The target is the Gfo/Idh/MocA-like oxidoreductase N-terminal domain-containing protein from Rotaria.

Target sequence: MAEASKSRVDVLMIGTGEYTTGYVHDKASQSDKSKGVVALTLIDLRRRGKTDRLGMCGTNGKKFANIRKHMQQAIGDAYKDMDLTMDWWPGDDAVDAHAYIQALDTFKPGDACVIFTPDDTHFEIALEAIRRGIHVMITKPAVKTLAEHRQLYEEAKKKNVLVMIEGLYQIYLPNMRRIINDRILHFILF

Starting minibinder sequence: MSKLERIFEAAKKALEEVKKSGKGEIVEFSLSYKDDDGETQTSSPVPNSKTAVYLLFFLQVILNR

Backbone model:
Amino acid sequence: MAEASKSRVDVLMIGTGEYTTGYVHDKASQSDKSKGVVALTLIDLRRRGKTDRLGMCGTNGKKFANIRKHMQQAIGDAYKDMDLTMDWWPGDDAVDAHAYIQALDTFKPGDACVIFTPDDTHFEIALEAIRRGIHVMITKPAVKTLAEHRQLYEEAKKKNVLVMIEGLYQIYLPNMRRIINDRILHFILF
Amino acid sequence: MSKLERIFEAAKKALEEVKKSGKGEIVEFSLSYKDDDGETQTSSPVPNSKTAVYLLFFLQVILNR
């Protein structure tokens, strides 16, 4: 009996800020980002059969009830058939700057995460995901130093993990074809 | 040109058109490519930004590995 092919990706969102959720300072954003970008996109892709399990990870769980209420209003009430079910880290009563460790431990090799956190946290979070065989999409700047960039590249190559940097506007990349063929995104030096 | 390269070039072109317009954000985007069986696959549009383009591309690469 043939094993069923993988048709959906489980995704962990790391970072609960405005770009992910549309929520700012205990109230909805007043910008055109009021619906968020990352969460809206991944939930819509679940509706379309491309993602399945979704996780949301921040540092301060005490904010999560208000974030979920906002997402219900901005996404759940605004769009047909948008299931907002997610797993959240840390717990609603907790503050934990390293909650992403616990969250990543519940995902498996071949799963994905997207990292939209403060710049100084990118390297550690990305490295922990890569070491677990989890594919990474990360906002710019990916990391602060050339040394960090090289470390992520080497670990991603070793683990056969895709690392993609969101927001690069210079699309002329000498290695673009190689990245696609190797399933490993080569970083662009900043 | 491989199917993933065509998807990326479509995303690149869409981003360039938004930038050329000076107006701001991608409101809607879809990616189309041929899979290994020659079937055209299309990711349906999401009313989103440049990040939505990269997310669609990211997931399509993962699913097509």

Every structure and outcome below is a computed prediction, not a laboratory measurement.

## Trial 1: Positions 54 and 62

Tyr54Gly and Ile62Tyr changed the binder's second helix. The starting design could not be placed reliably on the target, so neither original residue had contacts to inspect. The variant was predicted to bind more loosely than the start. Its placement was also uncertain, leaving no structural explanation, and both substitutions were dropped.

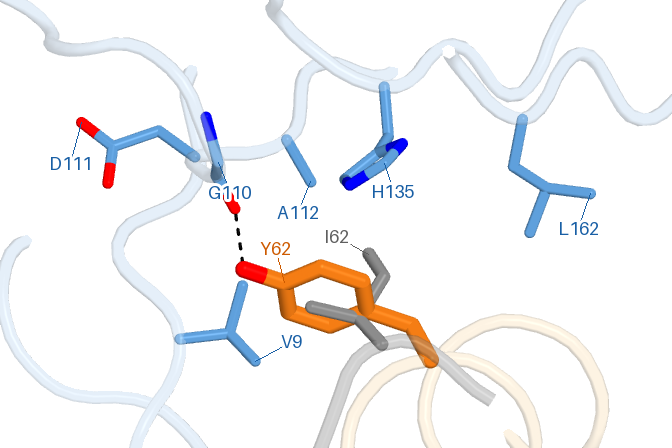
Ile62Tyr is shown with target Val9, His135 and Leu162, with the old side chain in gray, the new one in orange and target residues in blue. Only one of the repeated predictions is pictured each time, with dashes for its possible hydrogen bonds; the text follows the consensus of the predictions, so the two can differ.

## Trial 2: Positions 11 and 54

Again from the start, Ala11Tyr added an aromatic ring to the first helix and Tyr54Ser removed one from the second. The pair was predicted to stabilize the complex, giving the best design so far.

The binder now had a defined placement. Its Tyr11 lay against target Met164 and Tyr169 and hydrogen-bonded to the backbone of target Leu168. Its Ser54 touched target Met137 and Glu166 and hydrogen-bonded to the backbone of target Gly167. Tyrosine may have supplied an anchor while the small serine let the second helix approach, but their contributions were not separated.

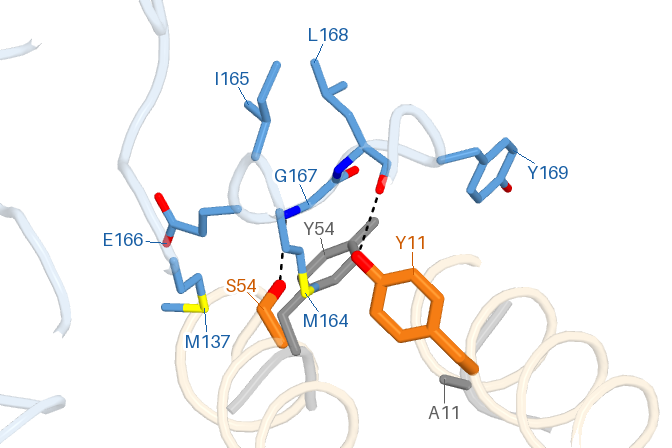
Tyr54Ser and Ala11Tyr are shown with target Met137 and the stretch from Met164 to Tyr169.

## Trial 3: Positions 7, 31 and 45

This trial combined Ile7Trp in the first helix, Leu31Asp in the first strand and Pro45Val in the second strand. Of the old residues, only Pro45 had a persistent partner, target Tyr79. Predicted binding was worse than that of the best design so far, and the variant was discarded.

The binder could no longer be placed reliably. A bulky ring or a new charge at a formerly hydrophobic position may have disturbed its own fold.

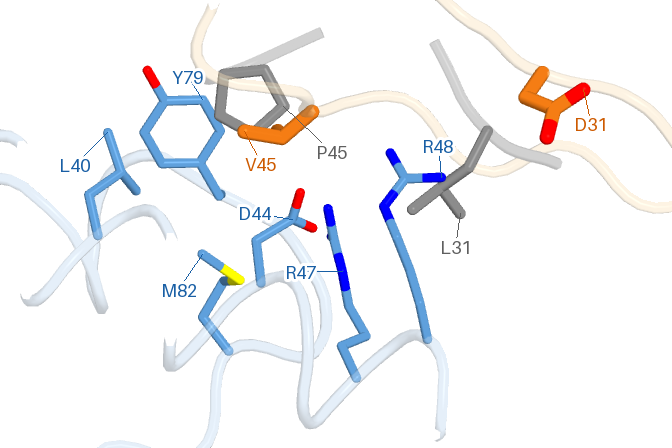
Pro45Val and Leu31Asp are shown with target Asp44, Arg48 and Tyr79.

## Trial 4: Positions 11 and 29

Tyr11Met replaced the ring that met target Met164, Leu168 and Tyr169, while Phe29Val changed a first-strand residue with no lasting target contact. Modelled binding deteriorated, so neither was kept.

The binder shifted, bringing its Phe8 against target Lys50. Met11 found no regular partner, and Val29 only grazed target Leu168. Methionine has neither tyrosine's flat ring nor its hydroxyl, a plausible reason for the decline.

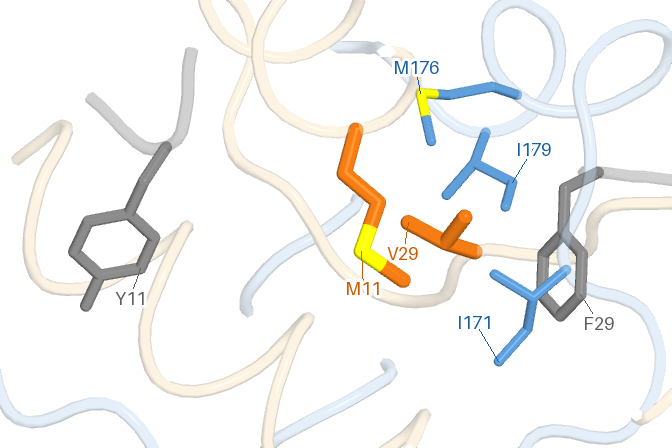
Tyr11Met and Phe29Val are shown with target Ile171, Met176 and Ile179, with the old binder overlaid on the new pose.

## Trial 5: Positions 45 and 47

Pro45Thr and Pro47Val replaced second-strand prolines that had, respectively, rested on target Tyr79 and brushed target Leu40. Following these substitutions, the complex showed improved predicted binding, and both were carried forward.

The binder shifted. Its Thr45 and the backbone of its Val46 hydrogen-bonded to target Asp44, and its Val47 settled against target Leu40 and Thr41. Binder Phe8 gained target Met176, while binder Phe58 lost target Val114. Proline restricts the backbone and lacks an amide hydrogen, whereas threonine and valine suit strands, so the strand probably lay more easily along the target helix.

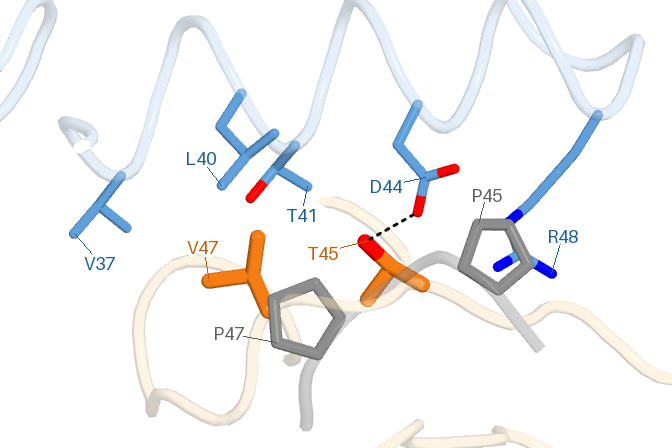
Pro45Thr and Pro47Val are shown with target Leu40, Thr41 and Asp44, with the old binder overlaid on the new pose.

## Trial 6: Positions 8, 46 and 48

Phe8Glu, Val46Leu and Asn48Gln came together. Phe8 had touched target Tyr169, Leu173 and Met176, Val46 had engaged target Asp44 and Tyr79, and loop residue Asn48 had no consistent partner. The combination was predicted to disfavor binding and was dropped.

Glu8 kept only target Met176, Leu46 preserved valine's contacts, and Gln48 stayed unengaged. Binder Lys19 gained a hydrogen bond to target Tyr169. Lost aromatic packing was the most visible cost, although that did not establish it as the cause.

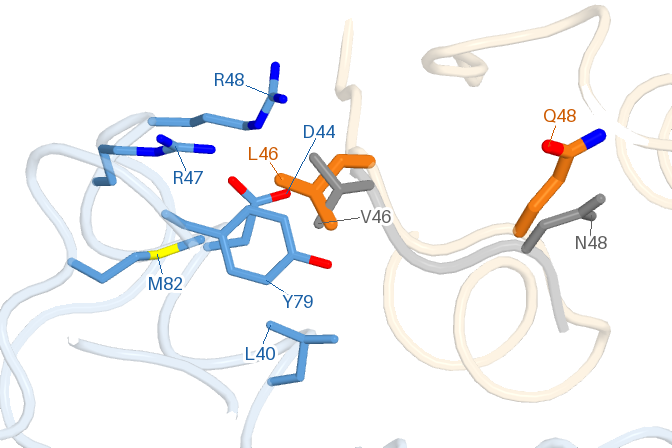
Val46Leu and Asn48Gln are shown with target Leu40, Asp44 and Tyr79.

## Trial 7: Positions 2, 12 and 60

The substitutions were Ser2Gln, Lys12Leu and Gln60Trp. Ser2 had no regular partner, Lys12 had lain against target Tyr169 and Leu173, and Gln60 had grazed target Lys50. The variant was predicted to bind far more loosely than the best design so far and was discarded.

Gln2 remained free, Leu12 kept lysine's partners, and Trp60 reached target Met176 and Ile180. The binder had moved, gaining some contacts but separating its Phe8, Tyr11 and Val47 from target Tyr169, Met164 and Thr41, respectively. The large tryptophan may have encouraged a poorer overall fit.

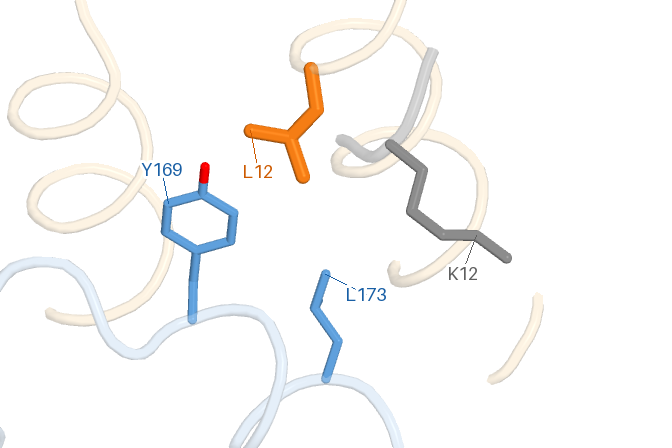
Lys12Leu is shown with target Tyr169 and Leu173, with the old binder overlaid on the new pose.

## Trial 8: Positions 11 and 60

Tyr11Leu was paired with Gln60Ile. Tyr11 still engaged target Met164, Tyr169 and the Leu168 backbone, while Gln60 only skimmed target Lys50. The pair greatly destabilized the modelled complex and was not kept.

Leu11 touched target Leu173 instead, and Ile60 had no stable partner. Binder Leu63 gained target Lys6, but binder Leu55 and Arg65 lost their packing with target Leu42 and His135. As with methionine, this suggested that hydrophobicity alone could not replace tyrosine at position 11.

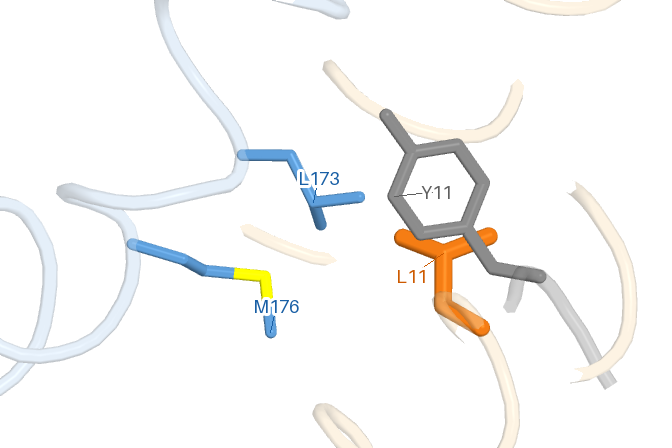
Tyr11Leu is shown with target Leu173 and Met176, with the old binder overlaid on the new pose.

## Trial 9: Positions 23 and 51

Lys23His changed a loop residue touching target Asp32. Thr51Trp changed a second-helix residue that hydrogen-bonded to target Tyr19 and Glu166 and touched target Val37 and Phe116. Predicted binding was on par with that of the best design so far, which stayed in place.

His23 only brushed target Asp32. Trp51 extended its packing to target Val38, Val114 and Met137, but threonine's hydrogen bonds disappeared, as did that of binder Ser54. Added burial, and less repulsion between binder Lys50 and target Lys140, may have offset these losses.

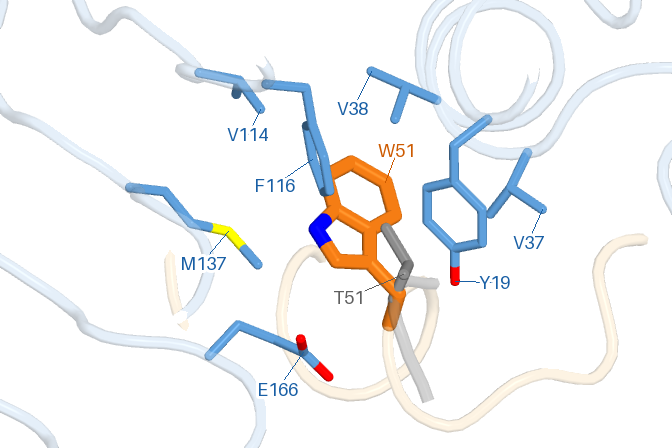
Thr51Trp is shown with target Tyr19, Val38, Phe116, Met137 and Glu166.

## Trial 10: Positions 4, 28 and 63

This trial made Leu4Val, Glu28Asp and Leu63Met. Leu4 had touched target Ile180, Glu28 had formed a salt bridge with target Arg48, and Leu63 had covered target Ser7, Arg8 and Val9. Computed binding held about steady, and none was adopted.

Val4 lost its contact, and binder Phe8 lost target Met176. Asp28 kept the salt bridge, while Met63 met target Val9 and Lys50. Preserving charge and hydrophobic character probably limited the effect.

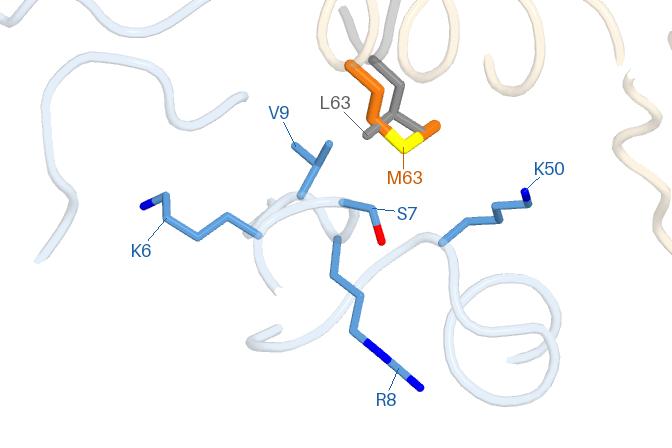
Leu63Met is shown with target Lys6 through Val9 and Lys50.

## Trial 11: Positions 46 and 65

Val46Arg replaced the valine lying against target Asp44 and Tyr79, and Arg65Lys replaced the terminal arginine that hydrogen-bonded to target His135 and Asn160. Afterward, the complex showed impaired predicted binding, so both were dropped.

Arg46 held no lasting contact, losing even the backbone hydrogen bond to target Asp44. Lys65 touched target His135 without hydrogen bonding, and binder Leu55 left target Leu42. A long, charged residue may have fitted position 46 poorly, and lysine's amine offered less hydrogen-bonding capacity than arginine's guanidinium group.

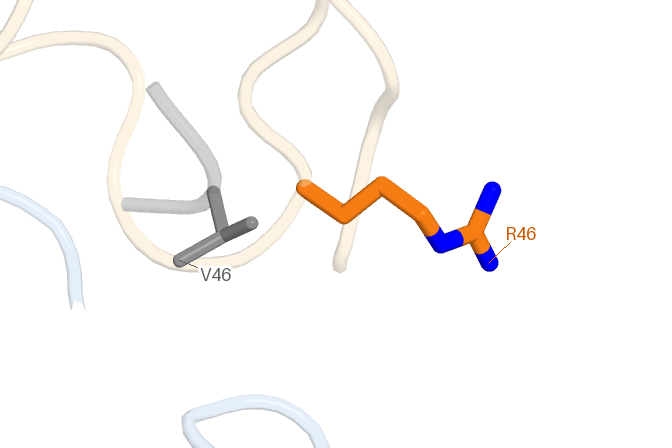
Val46Arg is shown with the old binder overlaid on the new pose and no target residue near enough to draw.

## Trial 12: Positions 56 and 57

Leu56Tyr and Phe57Trp enlarged neighbors in the second helix. Leu56 had touched target Leu45, and Phe57 had touched target Met164 and Phe187. The pair was predicted to strongly disfavor binding and was discarded.

Tyr56 kept target Leu45, which binder Leu59 also reached, but Trp57 had no persistent partner. Binder Phe8, Val47 and Leu55 lost target Met176, Thr41 and Leu42, respectively. Such scattered losses suggested that the extra bulk kept the binder from seating closely.

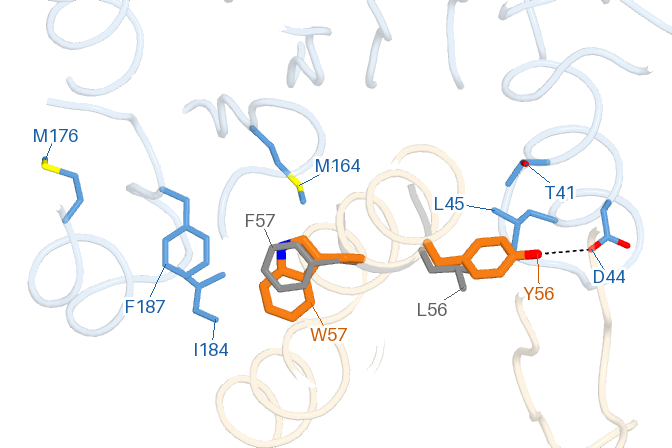
Phe57Trp and Leu56Tyr are shown with target Leu45, Met164 and Phe187.

## Trial 13: Positions 29, 46 and 59

Phe29Val, Val46Leu and Leu59Ile were combined. Phe29 had no regular partner, Val46 had engaged target Asp44 and Tyr79, and Leu59 had touched target Val9. The variant was predicted to bind far more tightly and became the best design so far.

Val29 remained unengaged, Leu46 added a backbone hydrogen bond to target Thr41, and Ile59 reached target Leu42, Leu45 and Thr51 as well as Val9. Binder Asn48 now hydrogen-bonded to the backbone of target Gly36, and binder Ile26 and Thr45 gained target Leu40 and Leu45. In exchange, binder Tyr11 lost target Met164, and binder Val47 lost target Leu40 and Thr41.

Isoleucine's branching may have fitted this largely hydrophobic patch better. The other substitutions had each appeared in a lower-ranked variant, but with different companions, so Leu59Ile could not take sole credit.

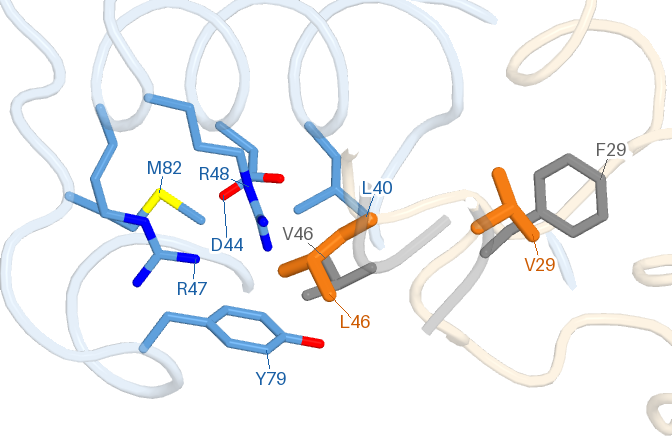
Val46Leu and Phe29Val are shown with target Leu40, Asp44 and Tyr79.

## Trial 14: Positions 8 and 44

Phe8Glu removed the ring against target Tyr169, Leu173 and Met176, while Ser44Thr changed a strand residue that grazed target Leu45 and Arg48. The pair left the complex's predicted stability about unchanged and was not adopted.

Glu8 merely brushed target Ile180, and Thr44 behaved like serine. The ring therefore seemed less important than its contacts implied.

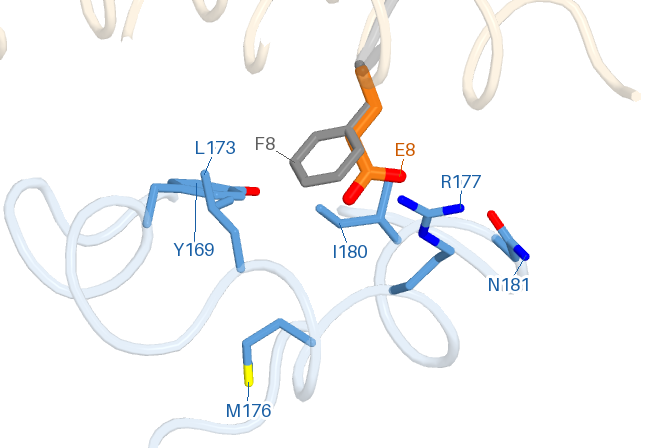
Phe8Glu is shown with target Tyr169, Leu173, Met176 and Ile180.

## Trial 15: Positions 8 and 43

Phe8Glu removed the same ring, now alongside Ser43Tyr at a strand position lightly touching target Lys50. Predicted binding was far worse than that of the best design so far, and both were dropped.

Glu8 touched target Met176, and Tyr43 pressed against target Lys50. Despite some gains nearby, the packing that binder Ile26 and Thr45 had acquired in trial 13 vanished, as did the hydrogen bond from binder Leu46 to target Thr41. Since Phe8Glu had just been tolerated, the likelier cause was tyrosine disturbing the strand.

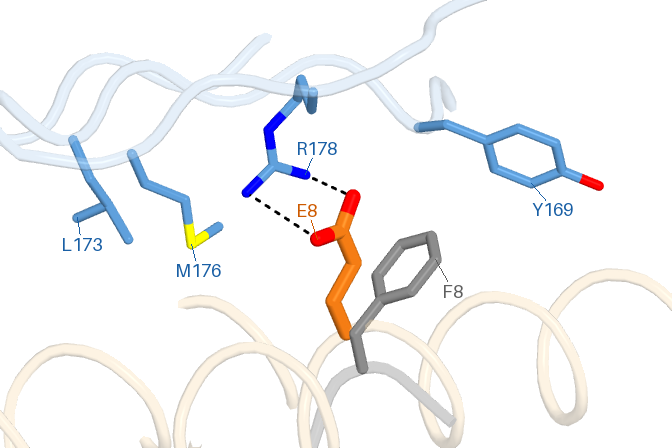
Phe8Glu is shown with target Tyr169, Leu173, Met176 and Arg178.

## Trial 16: Positions 8, 44 and 55

Leu55Ile joined Phe8Glu and Ser44Thr, the pair from trial 14. Leu55 had sat among target Val38, Thr41, Leu42 and Met137. Expected binding held about steady, and the best design so far was retained.

Ile55 kept all of leucine's partners, Glu8 hydrogen-bonded to target Tyr169, and Thr44 remained peripheral. Position 55 apparently accepted either branched hydrophobic residue.

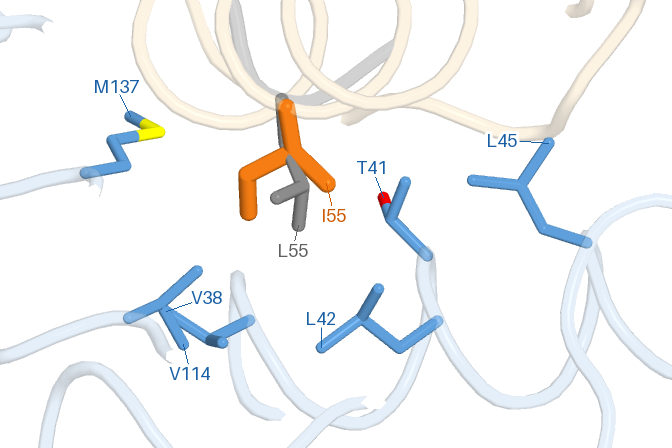
Leu55Ile is shown with target Val38, Thr41, Leu42 and Met137.

## Trial 17: Positions 48 and 55

Leu55Ile, at that same patch, was paired with Asn48Gln. Asn48 had touched target Val37 and hydrogen-bonded to the backbone of target Gly36. Following these substitutions, the modelled complex showed greatly impaired binding, so neither was kept.

Ile55 again preserved its contacts. Gln48 still touched target Val37, but its hydrogen bond moved to the backbone of target Asp32. With Leu55Ile tolerated before, glutamine's extra methylene group was the likelier problem.

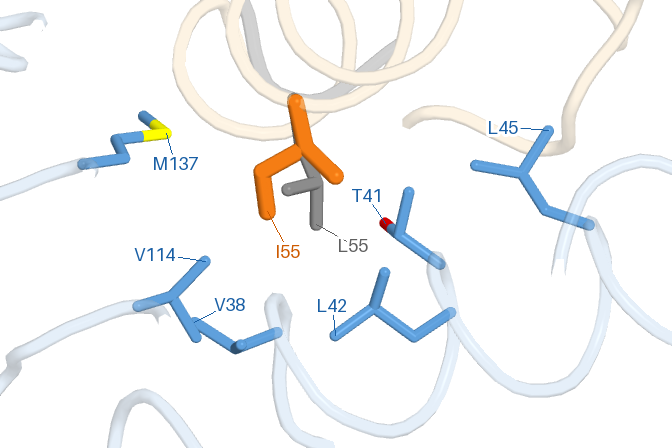
Leu55Ile is shown with target Val38, Leu42, Val114 and Met137.

## Trial 18: Positions 12 and 48

Lys12Glu changed a residue that by now lacked a regular partner, while Asn48Gln again replaced the link to target Gly36 and Val37. The pair was predicted to strongly disfavor binding and was discarded.

Glu12 hydrogen-bonded to target Tyr169 and Gln170, but Gln48 only skimmed the surface around target Gly36. Although other contacts formed, binder Thr45, Leu46 and Leu55 lost their links to target Leu45, Thr41 and Leu42, respectively. Every variant containing Asn48Gln had ranked lower, which implicated it without isolating it.

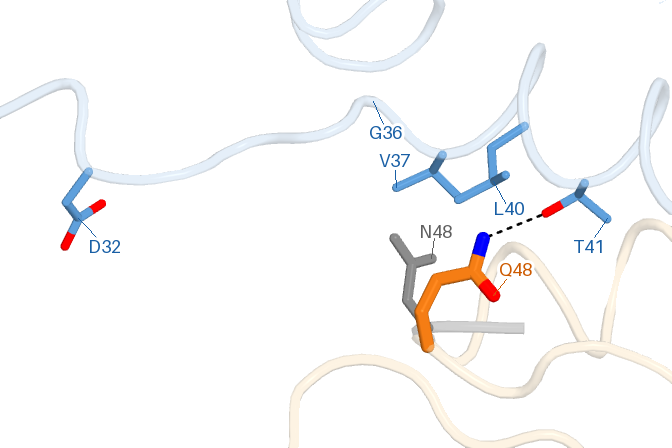
Asn48Gln is shown with target Asp32, Gly36, Val37, Leu40 and Thr41.

## The resulting design

The overall best design came from trial 13 and was predicted to bind far better than the start, with a confidently modelled interface. It carried Ala11Tyr, Phe29Val, Pro45Thr, Val46Leu, Pro47Val, Tyr54Ser and Leu59Ile.

Final sequence: MSKLERIFEAYKKALEEVKKSGKGEIVEVSLSYKDDDGETQTSSTLVNSKTAVSLLFFIQVILNR

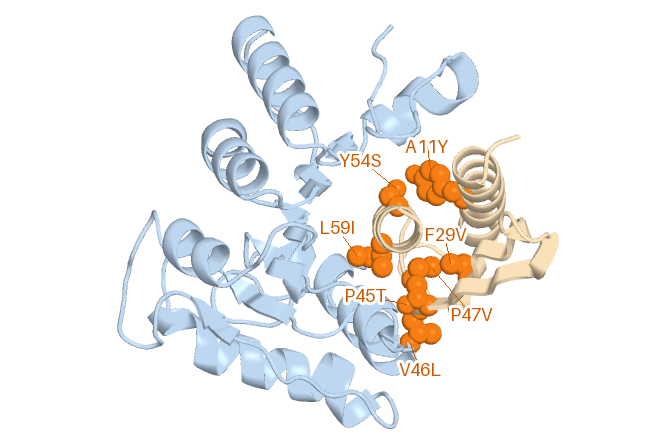
The whole final complex is shown with the target in pale blue, the binder in pale orange and side chains that differ from the start as orange spheres.

## What the predictions favored

The predictions favored a closely fitted hydrophobic face on the binder's second helix. Branched side chains at 55 and 59 covered target Val9, Val38, Leu42, Leu45 and Met137, while binder Phe57 and Phe58 met the surface around target Met164. On the first helix, tyrosine at 11 was favored against target Tyr169, having arrived together with a small serine at 54.

Along the target helix bearing Thr41 and Asp44, the predictions favored strand-forming residues over proline at binder positions 45 and 47, a hydrophobic residue at 46 with its backbone free to hydrogen-bond, and asparagine at 48. Further polar links came from an acidic residue at 28 facing target Arg48, threonine at 51 facing target Glu166, and arginine at 65 facing target Asn160. Binder positions 4, 8, 44, 51 and 63 appeared to allow some variation.

The changes to avoid, each inferred from combined substitutions, were replacing the binder's Tyr11 with an aliphatic residue, lengthening its Asn48, putting arginine at 46 or lysine at 65, and introducing larger aromatic side chains at 43, 56, 57 or 60.